Tuning a minibinder against Natronorubrum phosphoglycerate mutase

One helical arginine stood out at this site on the 2,3-diphosphoglycerate-dependent phosphoglycerate mutase from Natronorubrum. A loop of the 73-residue starting minibinder lay against it, hydrogen bonding through its own backbone.

Target sequence: MTQADHPNTDDDLRLLLVRHGESIYNEQNRLAGRTDVELNARGKRQAKALAERFRDTELDTVYSSSLSRALETATIASEPHGIDITTVDTLCERSFGRLEERHKPAVERSRAETNVNRSEWCPPGGETRQDVADRVVPFVERLIDEHRGEVVMIVAHSGVNKTLLAALTSGDCMWGHRIAQNNTALNVLEYNGSWTLERVNDTAHLEALR

Starting binder: MRIRFIITDDDGEEETIEIPLDPDSDEPLSVRTSEGRLVSPDGIEGSEIEGDVVTFRADVDNPPPDPSQVDRW

Predicted complex (target, then binder):
Amino acid sequence: MTQADHPNTDDDLRLLLVRHGESIYNEQNRLAGRTDVELNARGKRQAKALAERFRDTELDTVYSSSLSRALETATIASEPHGIDITTVDTLCERSFGRLEERHKPAVERSRAETNVNRSEWCPPGGETRQDVADRVVPFVERLIDEHRGEVVMIVAHSGVNKTLLAALTSGDCMWGHRIAQNNTALNVLEYNGSWTLERVNDTAHLEALR
Amino acid sequence: MRIRFIITDDDGEEETIEIPLDPDSDEPLSVRTSEGRLVSPDGIEGSEIEGDVVTFRADVDNPPPDPSQVDRW
Repeated sequence: MTQADHPNTDDDLRLLLVRHGESIYNEQNRLAGRTDVELNARGKRQAKALAERFRDTELDTVYSSSLSRALETATIASEPHGIDITTVDTLCERSFGRLEERHKPAVERSRAETNVNRSEWCPPGGETRQDVADRVVPFVERLIDEHRGEVVMIVAHSGVNKTLLAALTSGDCMWGHRIAQNNTALNVLEYNGSWTLERVNDTAHLEALR
Repeated sequence: MRIRFIITDDDGEEETIEIPLDPDSDEPLSVRTSEGRLVSPDGIEGSEIEGDVVTFRADVDNPPPDPSQVDRW
């Protein structure tokens, strides 16, 4: 298939999907979910490294989850561009309900005891991965028309990003947990009649912090 | 749904590996090349969807993250 058989690439939405920097709970190996946990010092340095990476990147619009770790990452990473950030509650992390703030090994044991596959598991009082997809996929798909030909950054969370990467590329969010998402990971997607995943879990900007 | 890896080795030659997509596995996506290298989609360039296949293109020197550093949530 040649370039002449596709829509004009000038109409393509380019999505820079970013996970927030390291939070206090990431450091403590605790599950945050909707709990509003701040970035730690390393997380702020990671966001600054991302800002340097984006220094010469055109950014037209910045969306962020309303949780402070995502908003602060977005604020730091987009500071050179001087763009107002739109916060979006819909982009908040997967709710883990009653398991929020627990140490992750304890959560893994709790899940394992249910004998429910990871792809289908619902934390008590929280969300399944499909529940996340049902809220975040429509939001991102509206951006196709709203931001044609633009470069849009979204700063969100591990669960949201994994869900989007799987759902947008395959139509099925259930395998998304198999996609790694490091703090400040950069994922790049482009829409040109369908979603193309151009980059996954890229942390090259963090090599400067060695 | 299937995952296809198109992996470019150090000599510039490509190897194509398809695996079934298992949503119930706890392991990060990865494949083992014919030469024994373990390759993941981390930091890759380019992907495509063609029917029920998602294709990743990676250099052979693209190992999966350390399991102890993987956020499974």

Besides that arginine, Arg178, the target offered nearby Trp175, a strand around Leu197 for backbone pairing, and a pocket around Leu31 and Phe96. All structures and effects here were computed, not measured, and reflect how a predicted interface was rated. Each step began from the current lead, the best design so far.

The first step changed binder leucine 29 to threonine and aspartate 71 to glutamate, and it ranked worse. Leu29 had rested against target Trp175 and Arg178, while Asp71 had formed salt bridges with target Arg19 and Lys104. The variant could not be placed reliably, so its contacts were unknown.

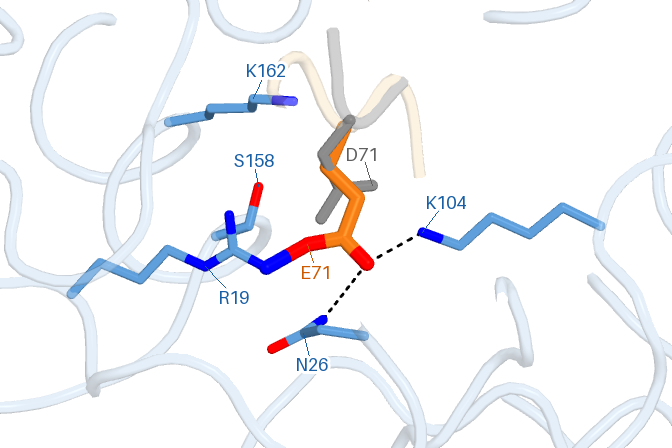
Binder aspartate 71 (gray) to glutamate (orange), with target residues including Arg19, Lys104 and Lys162 in blue. Dashes in these pictures mark polar contacts in a single prediction; the text follows the consensus of the predictions, so the two can differ.

Changing isoleucine 44 to valine, isoleucine 49 to threonine and tryptophan 73 to phenylalanine strengthened the modelled interaction, giving a new lead. Thr49 replaced packing against target Thr169 with a hydrogen bond to its backbone. Phe73 still sat among target Leu31, Phe96, Lys104, Val107 and Glu108, and position 44 stayed peripheral. The new bond or the smaller ring may have helped.

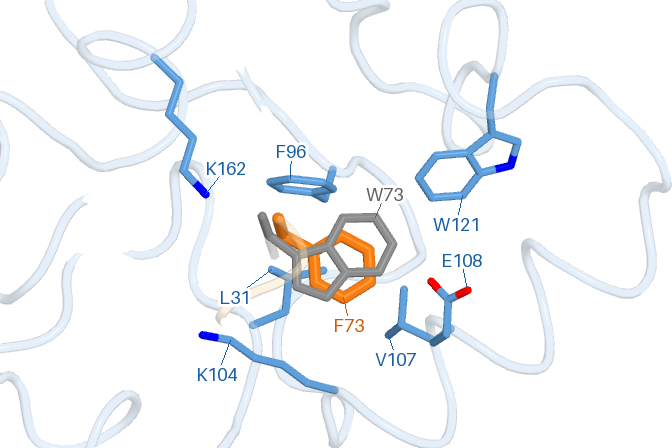
Tryptophan 73 to phenylalanine, with target Leu31, Phe96, Val107 and Trp121.

Serine 25 to alanine with glutamate 45 to threonine outperformed the current lead in silico, and both were kept. Ala25 preserved the backbone hydrogen bond to target His177 and the packing against Arg178, so the hydroxyl looked dispensable. Position 45 only grazed the target either way. Binder Pro23 gained contact with target Trp175, a possible contributor.

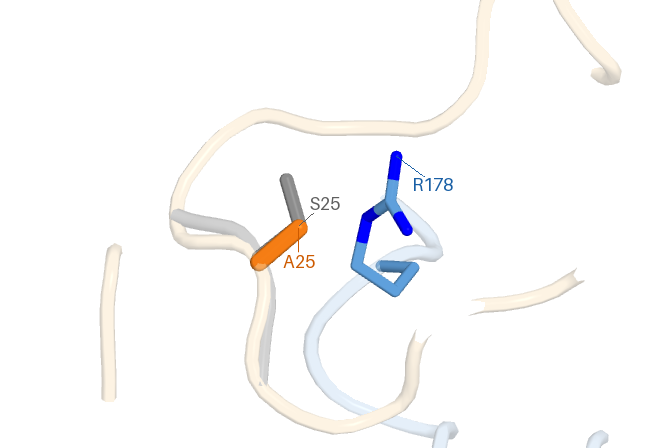
Serine 25 to alanine, beside target Arg178.

Next came alanine 25 to glutamine and phenylalanine 73 to leucine, together expected to reduce affinity greatly. Gln25 added a hydrogen bond to target Arg178, but Leu73 lost contact with target Lys104, and binder Asp71 switched a salt bridge from target Arg19 to Lys162. Removing the flat ring may have unsettled the binder's tail, though glutamine could share the blame.

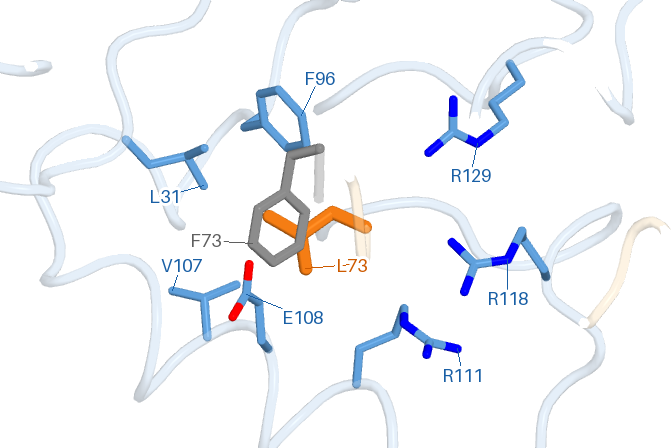
Phenylalanine 73 to leucine, the old binder overlaid on the new pose, with target Leu31, Phe96 and Val107.

With aspartate 42 to serine and glutamine 69 to lysine, the design ranked better and became the current lead. Ser42 hydrogen bonded to target Asn201 as aspartate had, and position 69 still only brushed target Asn182. Both substitutions made the binder less negative, but the contacts did not explain the gain.

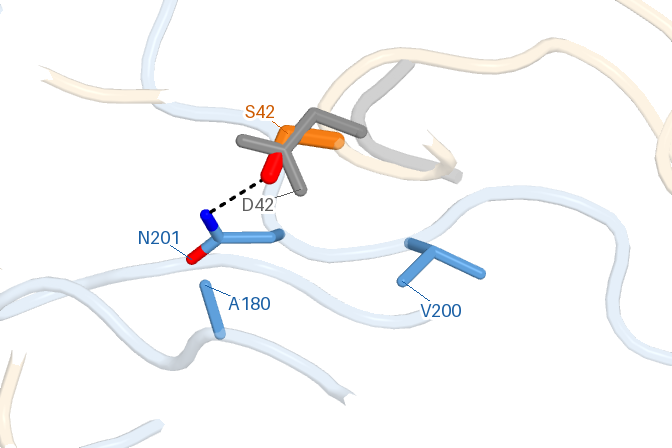
Aspartate 42 to serine, near target Ala180, Val200 and Asn201.

Proline 23 to asparagine plus glutamate 27 to serine underperformed in silico. Both positions kept their contacts, but binder Asp24 lost its hydrogen bonds to the backbone of target Arg118 and Ser119. Proline restricts backbone motion, so it may have been holding its neighbour in place.

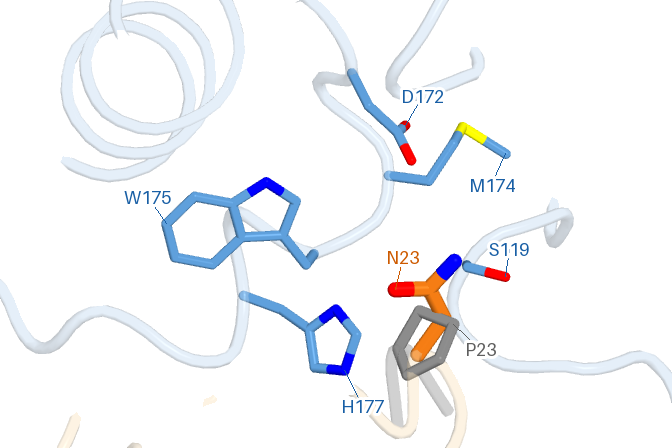
Proline 23 to asparagine, with target Met174, Trp175 and His177.

The following step combined aspartate 26 to glutamate, proline 28 to glutamine and glycine 43 to tryptophan, and the modelled interaction got weaker. Glu26 kept the salt bridges to target Arg111 and Arg118 but sat near target Glu108. Gln28 added hydrogen bonds to the target backbone, and Trp43 reached target Asp202. Charge repulsion or altered loop geometry may have outweighed those additions.

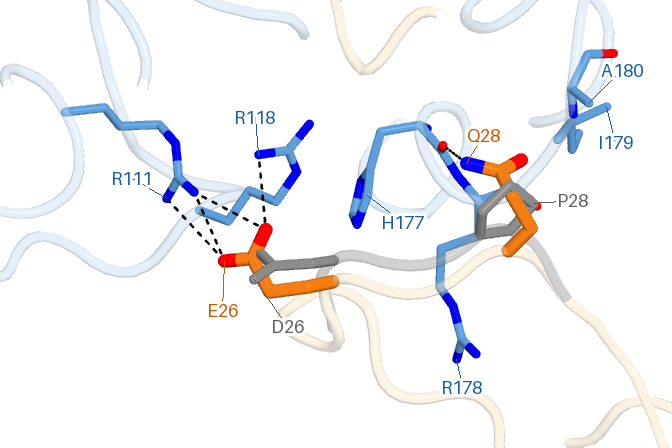
Aspartate 26 to glutamate and proline 28 to glutamine, with target Arg111, Arg118, His177 and Ala180.

Methionine 1 to glutamate, paired with proline 23 to asparagine, ranked far worse. Met1 had lain against target Ser170 and Trp175, whereas Glu1 gave that up and put a negative charge near target Asp172. Binder Asp24 again lost hydrogen bonds. The steeper drop than in the earlier Asn23 step suggested a cost from Glu1, without isolating it.

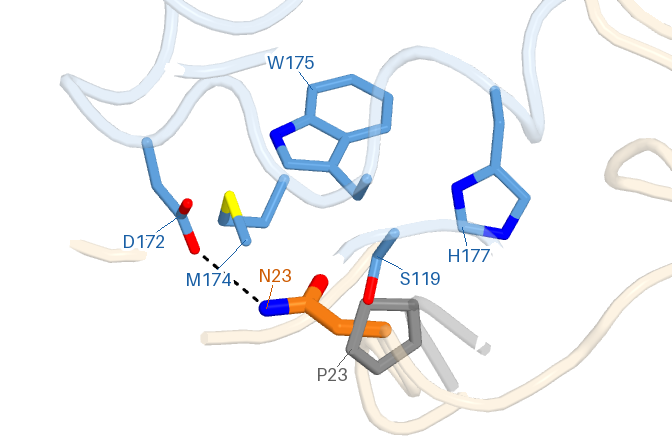
Proline 23 to asparagine, with target Ser119, Asp172, Met174 and Trp175.

Changing aspartate 71 to glutamate and arginine 72 to glycine was expected to reduce affinity. Glu71 retained the salt bridges but exchanged hydrogen bonds with target Ser158 and Lys162 for one with target Asn26. Gly72 kept its backbone bond to target Arg118. The longer acid may have fitted less well, or glycine may have loosened the tail.

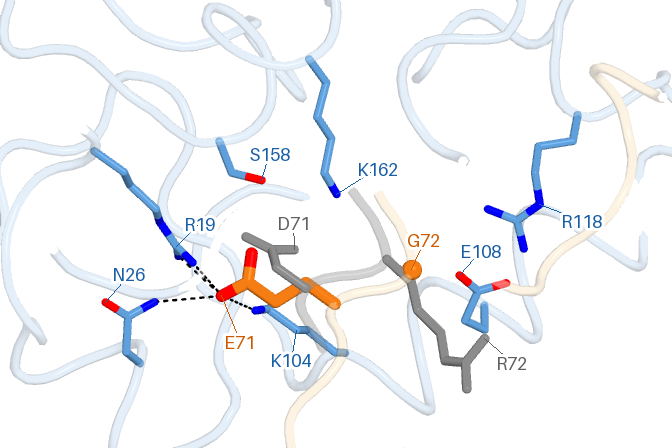
Aspartate 71 to glutamate and arginine 72 to glycine, with target Arg19, Lys104, Arg118 and Ser158.

A design carrying glutamate 27 to tryptophan and leucine 29 to methionine underperformed in silico. Trp27 leaned on target Arg178 and Ala180 but lost that position's backbone hydrogen bond. Binder positions 1, 23 and 29 all lost contact with target Trp175, so disruption of that hydrophobic cluster was a plausible cause.

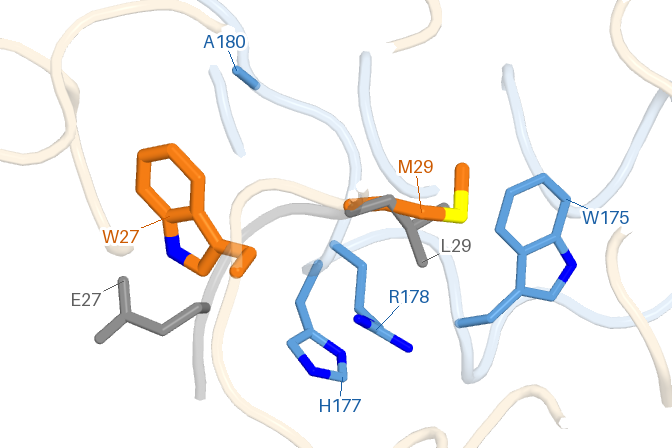
Glutamate 27 to tryptophan and leucine 29 to methionine, with target Trp175, Arg178 and Ala180.

After aspartate 22 to tryptophan and threonine 49 to serine, the modelled interaction became much weaker. Their respective hydrogen bonds to target Arg178 and Thr169 survived, leaving the drop unexplained by contacts.

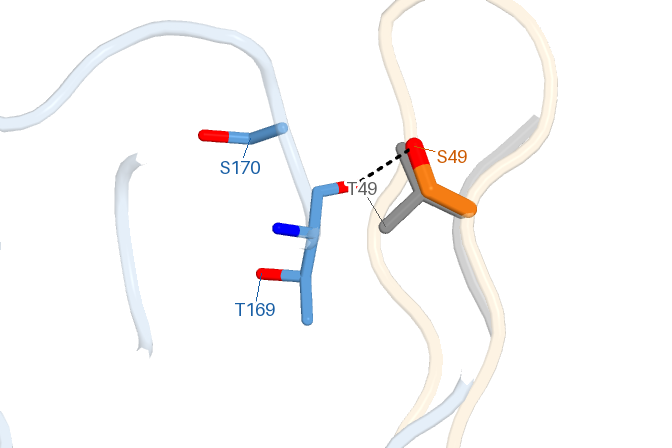
Threonine 49 to serine, beside target Thr169 and Ser170.

Leucine 21 to valine with valine 54 to isoleucine ranked about level with the current lead, which was retained. Both positions still touched target Trp175, while contacts elsewhere came and went. This patch apparently tolerated one aliphatic side chain shrinking as another grew.

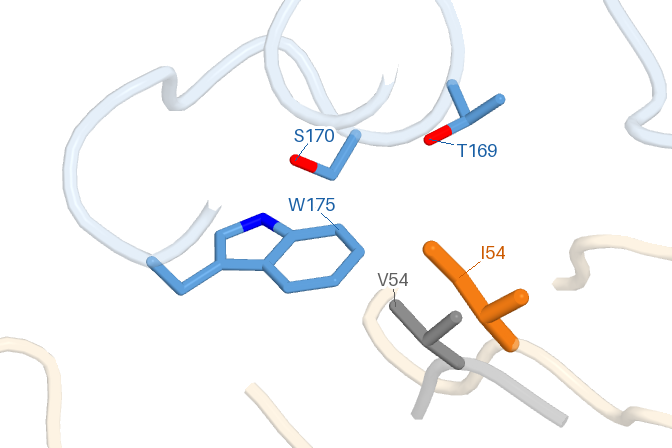
Valine 54 to isoleucine, with target Thr169, Ser170 and Trp175.

Proline 41 to serine, serine 42 to histidine and phenylalanine 73 to methionine together ranked worse. Ser41 hardly reached the target, and His42 still engaged target Asn201. Like leucine before it, Met73 lost contact with target Lys104, consistent with a pocket that preferred an aromatic ring.

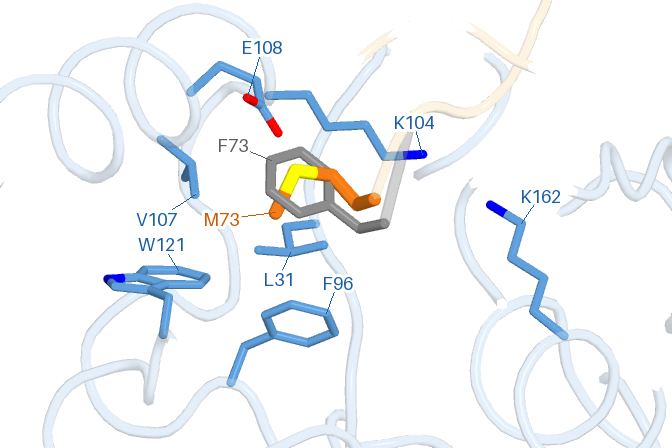
Phenylalanine 73 to methionine, with target Leu31, Phe96, Lys104 and Trp121.

Taking proline 28 to alanine and leucine 29 to alanine was expected to reduce affinity sharply. Ala28 only skimmed target Ala180, where proline had packed. Ala29 kept the backbone bond to target Arg178 but no longer packed against it or Trp175. Binder Asp26 also lost its salt bridge to target Arg111. The short side chains probably left the loop poorly supported.

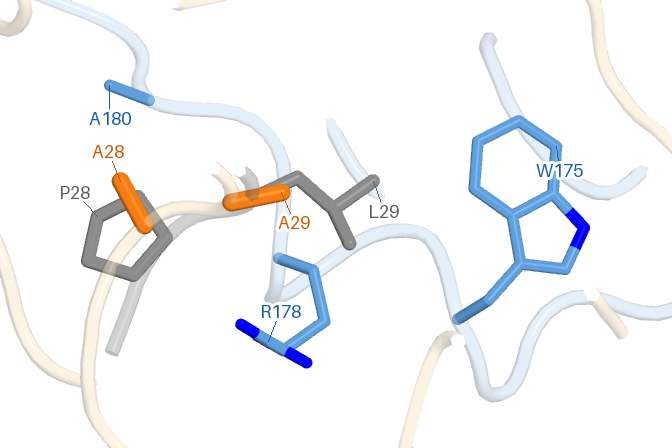
Proline 28 to alanine and leucine 29 to alanine, with target Trp175, Arg178 and Ala180.

Aspartate 22 to alanine with leucine 29 to phenylalanine underperformed by a wide margin in silico. Both positions held their contacts, although binder Met1 came away from target Trp175. The larger ring may have crowded that cluster, or Asp22 may have helped shape the loop.

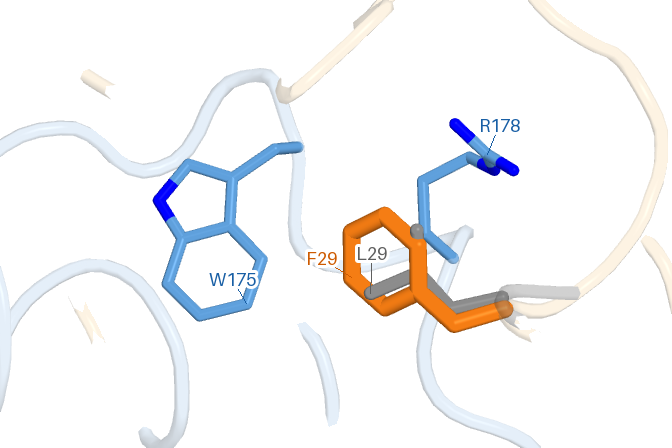
Leucine 29 to phenylalanine, beside target Trp175 and Arg178.

Substituting leucine 29 to glutamine and valine 54 to methionine gave a design that ranked far worse. Both original residues had packed against target Trp175. A polar amide would plausibly suit that surface poorly, but the predicted arrangement was too uncertain to interpret.

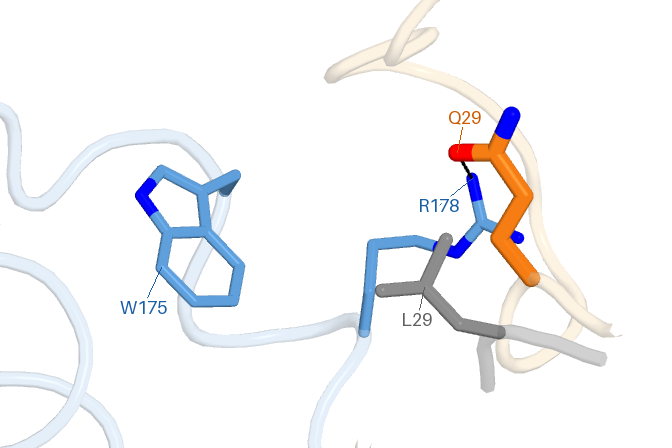
Leucine 29 to glutamine, with target Trp175 and Arg178.

Isoleucine 17 to valine with proline 41 to leucine was expected to enhance affinity, and both were kept. Position 17 had no consistent target contact before or after. Pro41 had merely grazed target Val200, whereas Leu41 packed against target Ile179. That hydrophobic contact was the likelier source of the gain, which came even though binder Leu29 stopped packing against target Trp175.

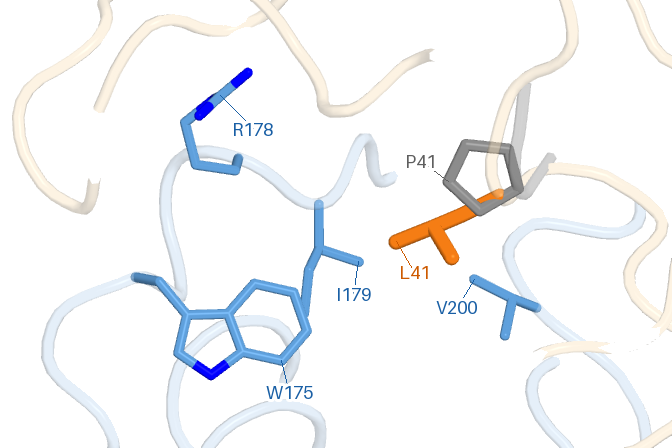
Proline 41 to leucine, with target Trp175, Arg178, Ile179 and Val200.

That design was the overall best, ranking far better than the start, with a confidently predicted interface. Its new residues were Val17, Ala25, Leu41, Ser42, Val44, Thr45, Thr49, Lys69 and Phe73.

Final binder: MRIRFIITDDDGEEETVEIPLDPDADEPLSVRTSEGRLVSLSGVTGSETEGDVVTFRADVDNPPPDPSKVDRF

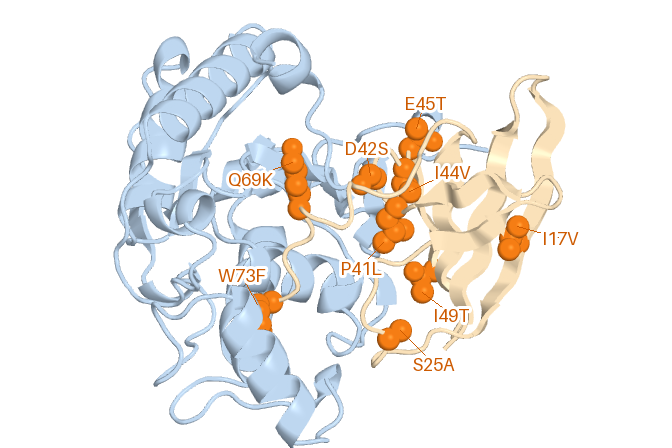
The final complex, with the target pale blue, the binder pale orange and side chains differing from the start as orange spheres.

Because substitutions always came in groups, preferences at single positions remained inferences. The predictions favored a binder loop that gripped target His177 and Arg178 through its backbone, with prolines at 23 and 28, a small residue at 25, aspartate at 22 and leucine at 29. They also favored hydrophobic side chains at binder positions 1 and 21 against target Trp175, leucine at 41 against target Ile179, and phenylalanine at 73 in the pocket. Short acids at binder positions 26 and 71 met the target's basic residues, while binder Ser42, Ser47 and Thr49 hydrogen bonded to target Asn201, Leu197 and Thr169, respectively.

The predictions went against designs that replaced binder Leu29, Asp22 or either of those loop prolines, put an acid at position 1, lengthened the acids at 26 or 71, or removed the aromatic ring at 73. Extra contacts from larger side chains did not by themselves make a design rank better.